A nanobody against a plasmid maintenance system killer protein

The starting design is a nanobody (VHH) that rests all three of its CDR loops on a plasmid maintenance system killer protein from Bacteroidota. Every structure and outcome here is a computer prediction, and nothing has been measured in the laboratory.

Target sequence: MIYSITHKGLKKYWTKDDSSKLPSEMIDRIREILDIIDSVEEVPQDFEPFKGLRLHPLKGKLKGFWSVDVTGNYRIIFRFESKNAYDLDLLDTH

Starting nanobody: QVQLVESGGGLVQAGGSLRLSCAASGRTRSIVAIGWFRQAPGKEREIVGAIEWKSGSTYYADSVRGRVTISRDYAQNTVYLQMNSLKPEDTAVYYCAALLVITSPNNVEPEDYDYWGQGTQVTVSS

Predicted complex (target, then binder):
């Protein structure tokens, strides 16, 4: 279950169906990823069907976060504990 | 989308009790918390209390602590506000609101809530 979202554009989209703060070409992909994150109970195990997302743990300053690929250089990162996802963010990794 | 419908408001004498209901529908599985708010004439909307949907953890504002209880029926997607020892100062329109993501530790600010009911009037006579 998604519990918290750091990124304001993702938050507006998730809570109010307002995608106006997100790149229009990514909206469908972002929604698909949010629905997956909301549905999973175990990480990494429940991402096994979704290899195209390239789920992986982050290191360094972002240790404790998981990363999934959106498109190009954009990523969604999140923390995961006790069946809940926290601190969802949308990053450009250029 | 989440829809919220309050019921159970009415006229009650001071010292009496009243139970309000908040029925949720739509994306109810995405609800993190339900808050109860009230607005008296000429005043700003204020928190009464909140309940975390899955855990059942509760918060109560100081002005009502010891006099109110928030509970949930998770299977029926309904939250209750039990109010006891009612005072004329408790006269207000009572609203329930749904929060889909956590934005503050106590979830006490009205602007943090994503969906609102239309409200139910509670009038406490002397």
């Amino acid at each position: 279950m998604i519990y918290s979202i750091t990124h304001k554009g993702l938050k507006k989209y998730w809570t109010k169906d307002d995608s106006s703060k997100l790149p229009s070409e990514m909206i469908d992909r972002i929604r698909e990823i949010l629905d997956i994150i909301d549905s999973v109970e175990e990480v990494p195990q429940d991402f096994e069907p979704f290899k195209g997302l390239r789920l992986h743990p982050l290191k360094g300053k972002l240790k404790g976060f998981w990363s999934v690929d959106v498109t190009g250089n954009y990523r969604i990162i999140f923390r995961f504990e006790s069946k809940n996802a926290y601190d969802l963010d949308l990053l450009d990794t250029h | 989308q989440v829809q919220l419908v309050e019921s159970g408001g009415g006229l009650v004498q001071a010292g009496g009790s009243l139970r309000l209901s908040c029925a949720a529908s739509g994306r109810t599985r995405s609800i993190v918390a339900i808050g109860w708010f009230r607005q008296a004439p000429g005043k700003e909307r204020e928190i009464v209390g909140a309940i975390e949907w899955k855990s059942g953890s509760t918060y109560y504002a100081d002005s009502v602590r010891g006099r109110v209880t928030i509970s949930r029926d998770y299977a029926q997607n309904t939250v209750y506000l039990q109010m006891n020892s009612l005072k004329p100062e408790d006269t207000a329109v009572y609203y329930c609101a749904a929060l889909l993501v956590i934005t503050s530790p106590n979830n006490v600010e009205p602007e943090d809530y994503d969906y609102w009911g239309q409200g139910t009037q509670v009038t406490v006579s002397s």

Residues are numbered sequentially along each chain, not by an antibody scheme. The binder initially covers the target's N-terminal stretch and a nearby helix. In CDR1, R27 hydrogen-bonds to the backbone of target W14 while lying near the like-charged target R31, and V32 rests on target M1 and Y3. In CDR2, E52 hydrogen-bonds to target Y3 and K54 leans on target M1. In CDR3, V101 nestles among target Y3, I5, K11 and T15, I102 lies against target Y3, and L100, D114 and Y115 meet target T15.

Each step makes one or more swaps in the binder and is compared with the parent sequence, the best design up to that point.

The first step combines S30E, I102L and Y115R, and gives a much poorer predicted binder. S30 only grazes the target in the parent, but I102 makes a backbone hydrogen bond with target Y3, and Y115 bonds to the backbone of target T15. The variant has no reliable placement, so we cannot tell which swap is responsible.

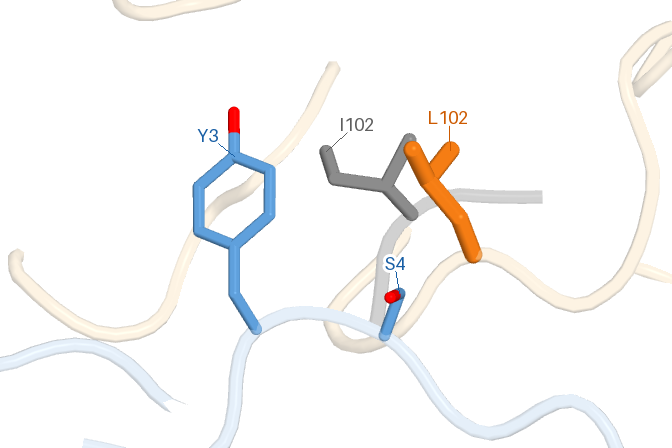
I102L near target Y3 and S4, with the old side chain in gray, the new one in orange and target residues in blue. Here and below, any dashes link polar atoms that lie close in one sampled model; the text goes by what most predictions agree on, which may be fewer bonds.

With V101I, I102D and D114S, the nanobody is a far poorer predicted binder, again without a dependable pose. These swaps enlarge the closely surrounded V101, put a charge where I102 lies on target Y3, and shorten the side chain that touches target T15 from position 114. Any of them could disturb CDR3.

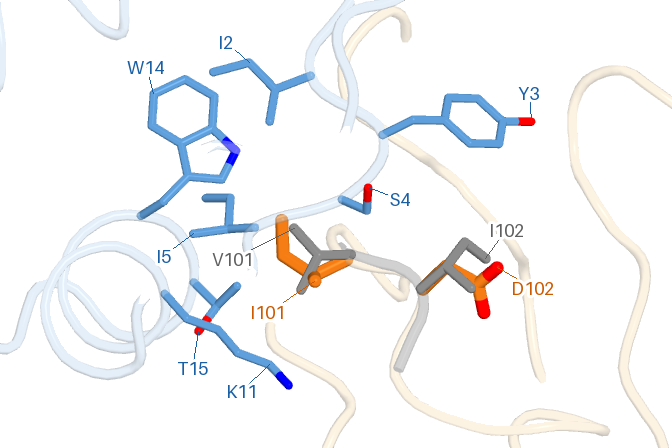
V101I and I102D with target Y3, I5, K11, W14 and T15.

Next come V32I, I102D and N107I, which yield a better predicted binder. The pose shifts. D102 now pairs its backbone with target I5 instead of Y3 and forms a salt bridge with target K11, a natural partner for a carboxylate. I32 keeps the contacts with target M1 and Y3, while I107 brushes target Y3, where asparagine had no steady contact.

The shift reaches CDR1 too. Binder R27 leaves target R31 and forms a salt bridge with target D17, and binder R29 settles on target W14 and bonds to its backbone. Binder E52 loses its hydrogen bond to target Y3, and L100 leaves target T15. Better charge pairing plausibly helps, but no single swap can take the credit, and I102D fared differently in the previous combination. All three swaps enter the parent sequence.

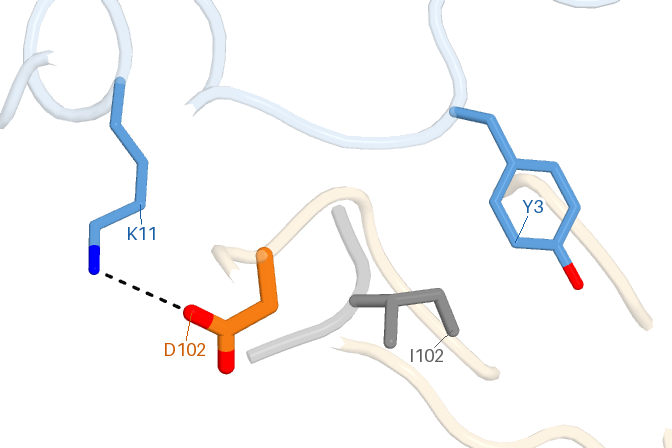
I102D with target Y3 and K11.

R29K on its own makes a much poorer predicted binder. In the parent, the arginine lies on target W14, bonds to its backbone and pairs with target D17, despite being near target R31. Lysine holds no steady contact, and binder T103 also loses its hydrogen bond to target K11. Since the charge is unchanged, the flat guanidinium group, with its several hydrogen-bond donors, is probably what matters.

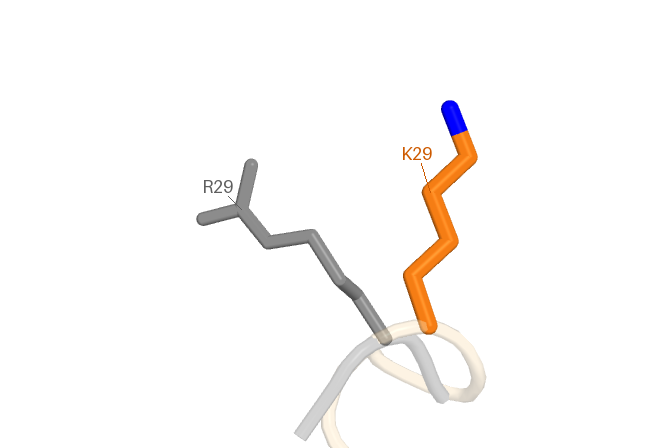
R29K, with the old binder laid onto the new pose and no target residue near enough to draw.

Taking R29K together with I32T and V101I also produces a far poorer predicted binder, with no settled pose. R29K could account for this alone. The accompanying swaps put a polar hydroxyl against target M1 and Y3, and add bulk where V101 now fits among target I2, S4, I5, W14 and T15.

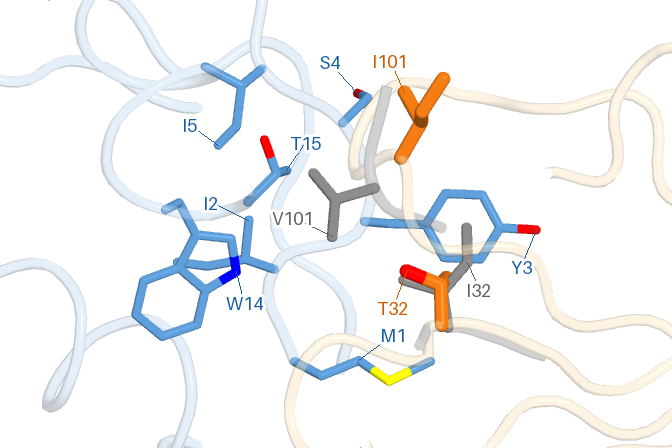
V101I and I32T, laid onto the earlier pose, with target M1, Y3, I5, W14 and T15.

The variant carrying I32V, D102G and T103D is a much poorer predicted binder, although it still docks. V32 touches target M1 and Y3 as before, and G102 keeps the backbone bond to target I5. The salt bridge to target K11 passes from position 102 to D103, replacing the threonine's hydrogen bond. These similar contacts do not readily explain so large a drop, though glycine may loosen the loop.

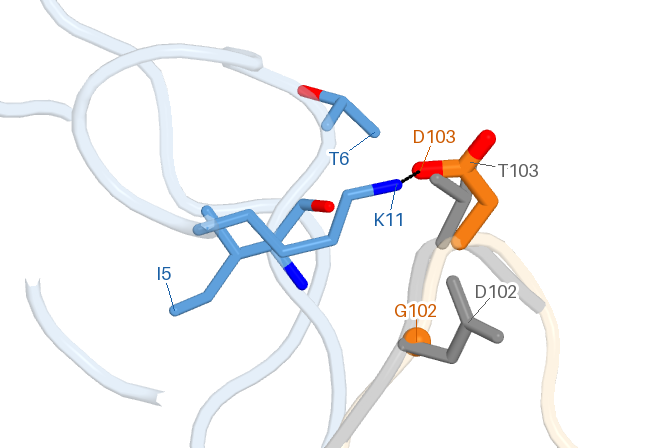
T103D and D102G with target I5, T6 and K11.

A lone P105A swap leaves a far poorer predicted binder. The proline sits against target Y3, and with alanine no trustworthy pose emerges. Proline offers a ring to lay against an aromatic side chain and also restricts its own backbone, so the swap may cost both contact and CDR3 shape.

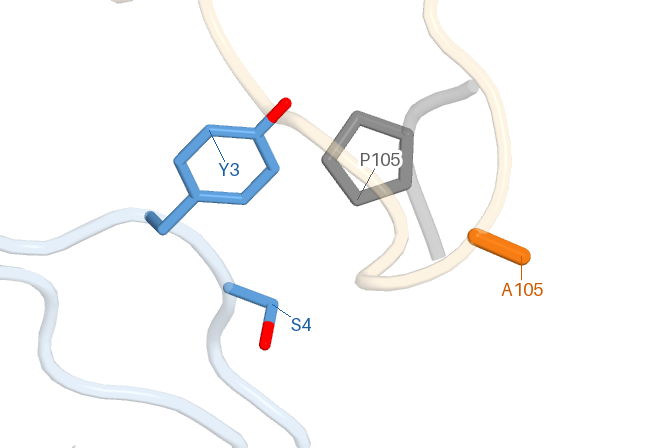
P105A, laid onto the earlier pose, with target Y3 and S4.

R27N, K54L and D102E together give a much poorer predicted binder that cannot be placed with confidence. Asparagine cannot reproduce the salt bridge from R27 to target D17. Leucine lacks the amine with which K54 bonds to the backbone of target D38 and S39. Glutamate keeps the charge facing target K11 but lengthens its reach. Their separate effects are unknown.

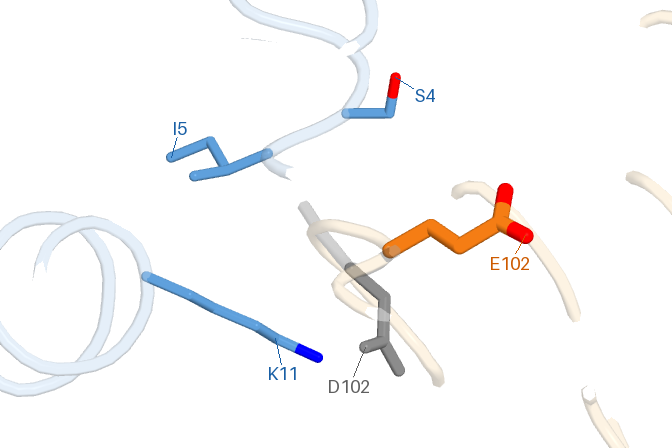
D102E with target S4, I5 and K11.

A far poorer predicted binder also follows from R27L, I32Y and E52M, and its pose is unresolved. The swaps remove the charge facing target D17, set a large ring against target M1 and Y3, and take away the carboxylate with which E52 now bonds to target N84. Lost polar pairing and crowding are both plausible causes.

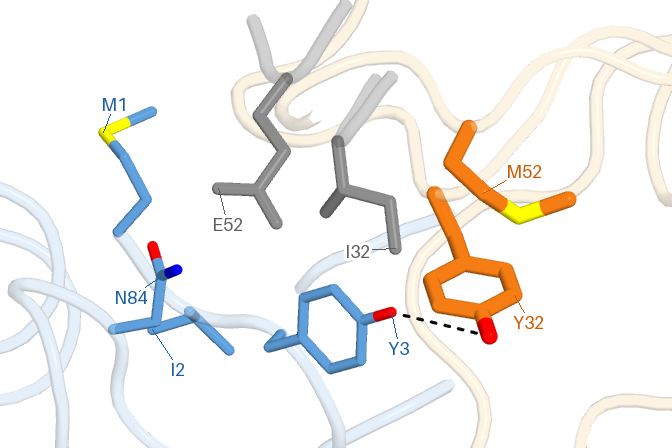
I32Y and E52M with target M1, I2, Y3 and N84.

When L99Y, D102Y and P105I are introduced, the result is a much poorer predicted binder with no clear docking position. L99 hardly reaches target Y3 in the parent. The other swaps remove the acid paired with target K11 and the proline on target Y3, so added hydrophobic bulk seems a poor exchange here.

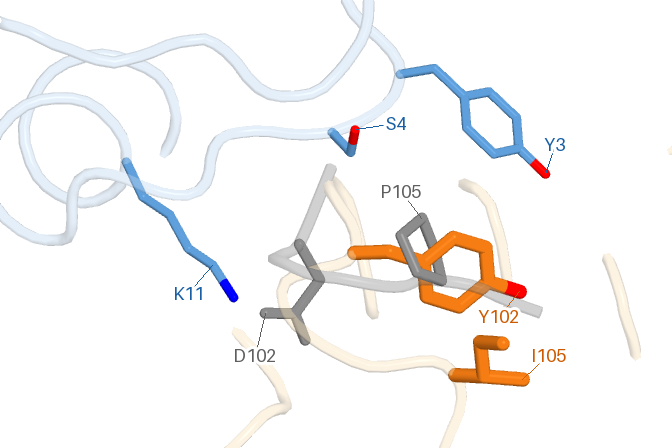
D102Y and P105I with target Y3, S4 and K11.

The combination of T103E, P105F and I107V is a far poorer predicted binder and finds no convincing pose. Glutamate could in principle pair with target K11, as the threonine's hydroxyl does, and I107 has only a glancing contact with target Y3 to lose. Suspicion falls on replacing the proline, given the P105A result.

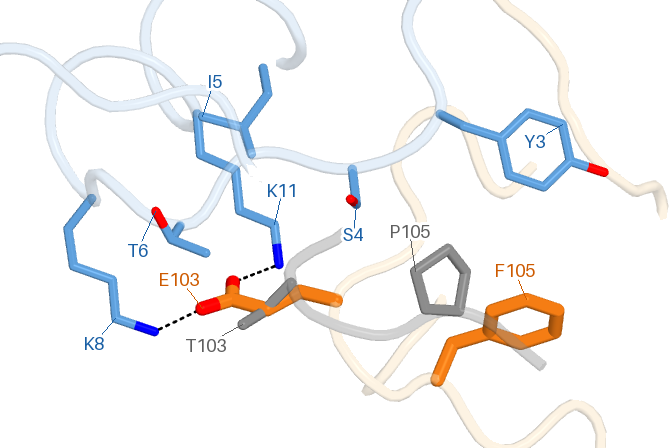
T103E and P105F with target Y3, S4, K8 and K11.

Swapping in R29H, I32L and I107T makes a much poorer predicted binder, whose placement is uncertain. Histidine is shorter than arginine and mostly uncharged, so it is unlikely to span target W14 and D17 in the same way. The other swaps reshape the side chain on target M1 and Y3 and make position 107 polar.

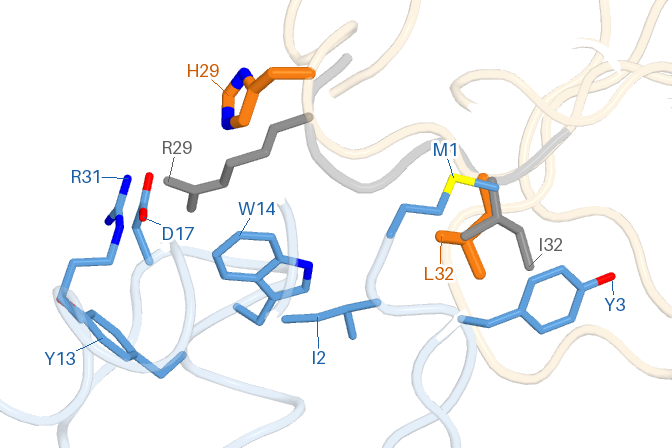
R29H and I32L, laid onto the earlier pose, with target M1, Y3, W14, D17 and R31.

R27V, R29D and P105T lead to a far poorer predicted binder without a reliable pose. Both arginines that pair with target D17 are gone, and one becomes an acid that could repel it. The proline on target Y3 is lost as well, so several explanations overlap.

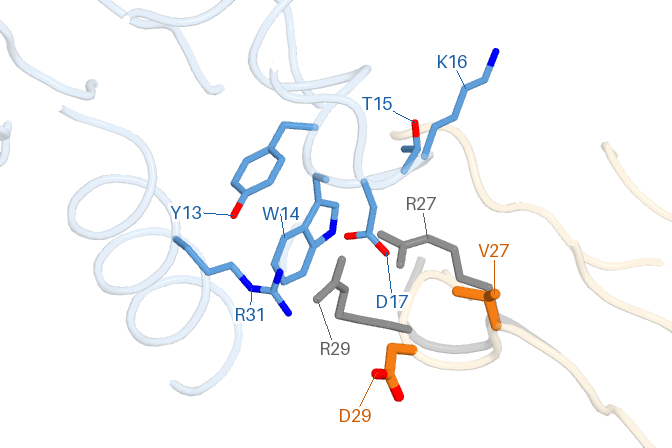
R29D and R27V, laid onto the earlier pose, with target W14, T15, D17 and R31.

Tried singly, R29T gives a much poorer predicted binder, and no firm pose is found. Threonine removes the like-charge pairing with target R31, but is probably too short to take over the contacts with target W14 and D17. As with lysine, the inference is that this site needs arginine's particular shape and bonding.

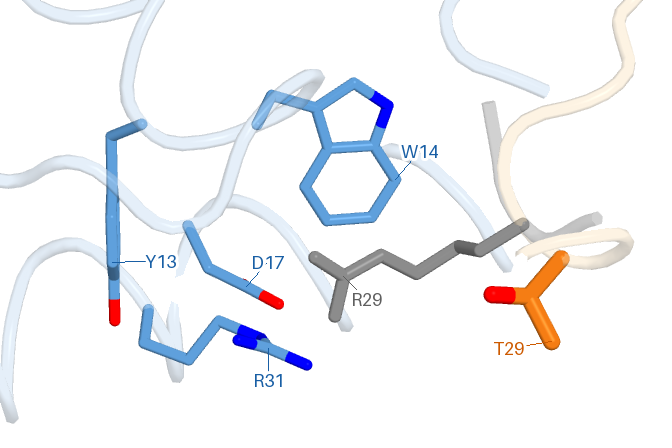
R29T, laid onto the earlier pose, with target Y13, W14, D17 and R31.

The single swap S30L makes a better predicted binder. Serine touches target T15, whereas leucine covers both T15 and W14, and its larger nonpolar surface likely suits the exposed tryptophan. Elsewhere, binder E52 comes to rest on target Y3, and K54 trades its bond to the backbone of target D38 for a salt bridge with target E41. Binder R29 loses its salt bridge with target D17, and V101 leaves target S4. L30 joins the parent sequence.

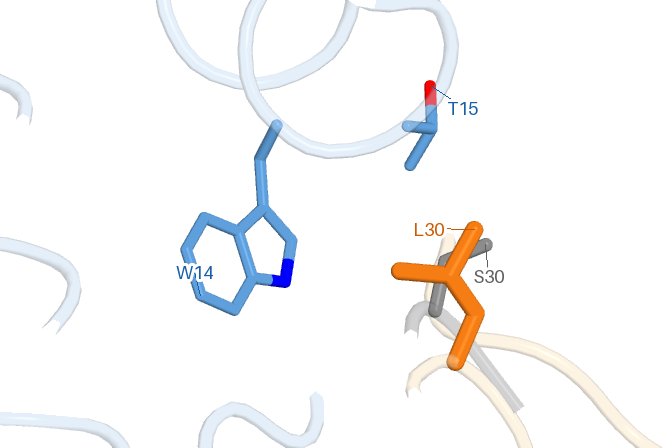
S30L with target W14 and T15.

With S55K, V101T and P105L, we get a far poorer predicted binder that has no dependable placement. A long, charged lysine replaces the small serine against target S82, and the proline leaves target Y3. Threonine matches valine in size, but brings a hydroxyl into the largely nonpolar patch of target I2, I5, W14 and T15.

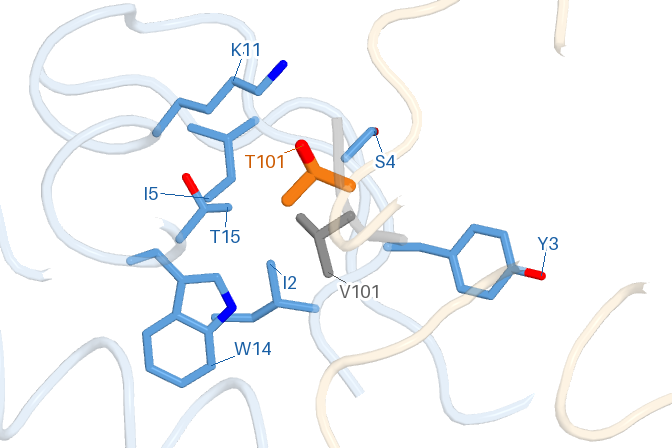
V101T with target I2, I5, W14 and T15.

The set R27V, R29K and I32Y is a much poorer predicted binder, also lacking a settled pose. It removes the remaining salt bridge to target D17, replaces the arginine on target W14 and may crowd target M1 and Y3. Having L30 in place does not rescue this combination.

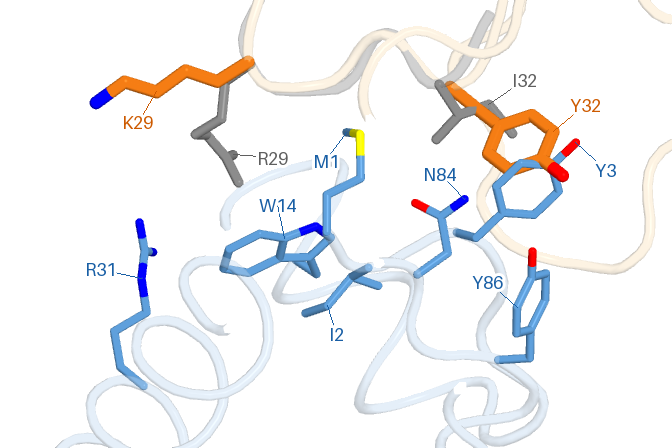
R29K and I32Y, laid onto the earlier pose, with target M1, Y3, W14 and R31.

I34M, S57K and S104N together produce a better predicted binder. None of these positions, in CDR1, CDR2 and CDR3 respectively, contacts the target steadily before or after, and binder W53 loses its contact with target M1. The contacts do not explain the gain, though an indirect effect on loop shape is possible. All three swaps pass into the parent sequence.

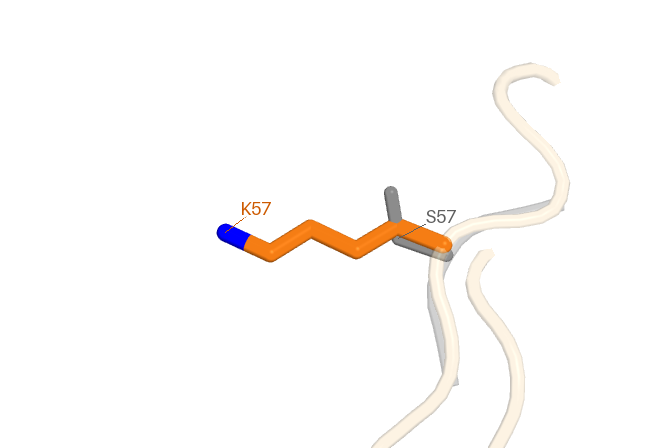
S57K, with no target residue near enough to draw.

R27N, E52V and V101W yield a far poorer predicted binder with no credible pose. Asparagine gives up the charge facing target D17, and valine cannot make the hydrogen bond from E52 to target N84. Tryptophan may well be too large for the space that V101 fills among target I2, I5, W14 and T15.

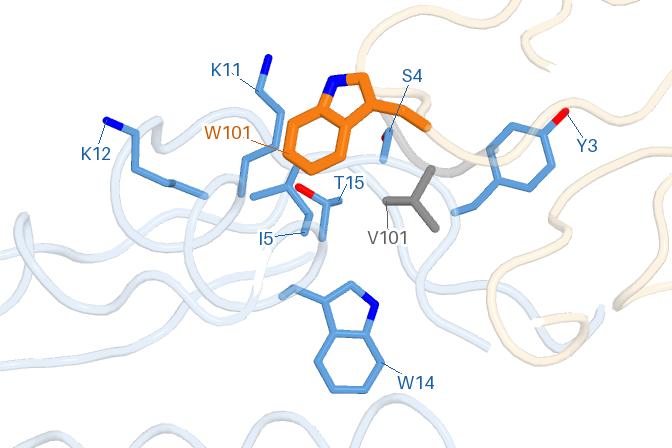
V101W, laid onto the earlier pose, with target Y3, I5, K11, W14 and T15.

The best design overall carries S30L, V32I, I34M, S57K, I102D, S104N and N107I. It is a far better predicted binder than the start, with a confidently modelled interface.

Final nanobody: QVQLVESGGGLVQAGGSLRLSCAASGRTRLIIAMGWFRQAPGKEREIVGAIEWKSGKTYYADSVRGRVTISRDYAQNTVYLQMNSLKPEDTAVYYCAALLVDTNPNIVEPEDYDYWGQGTQVTVSS

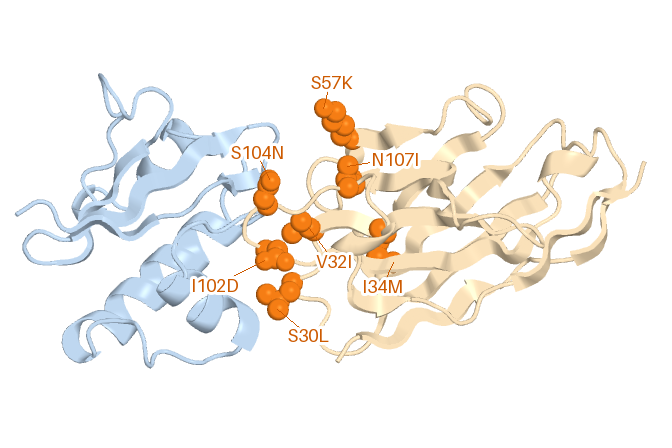
The final complex, with the target in pale blue, the binder in pale orange and the side chains that differ from the start as orange spheres.

The predictions favor a binder that combines nonpolar contact on the target's N-terminal stretch and helix with well-placed charges around them. The clearest evidence comes from single swaps, which support arginine at binder position 29, bonded to the backbone of target W14, leucine at 30, covering target W14 and T15, and proline at 105, against target Y3 and S4.

Other preferences rest on combined swaps and are less certain. The favored design has medium-sized nonpolar side chains at I32, on target M1 and Y3, and at V101, among target I2, I5, W14 and T15. Its D102 and T103 engage target K11 and the backbone of target I5. Around the edge, binder R27 pairs with target D17, K54 pairs with target E41, E52 bonds to target N84, and the small S55 meets target S82.

The predictions argue against replacing binder R29, even with lysine, or giving up P105. More tentatively, they discourage large rings or hydroxyls at 32 and 101, and stripping the charges that face target K11 and D17.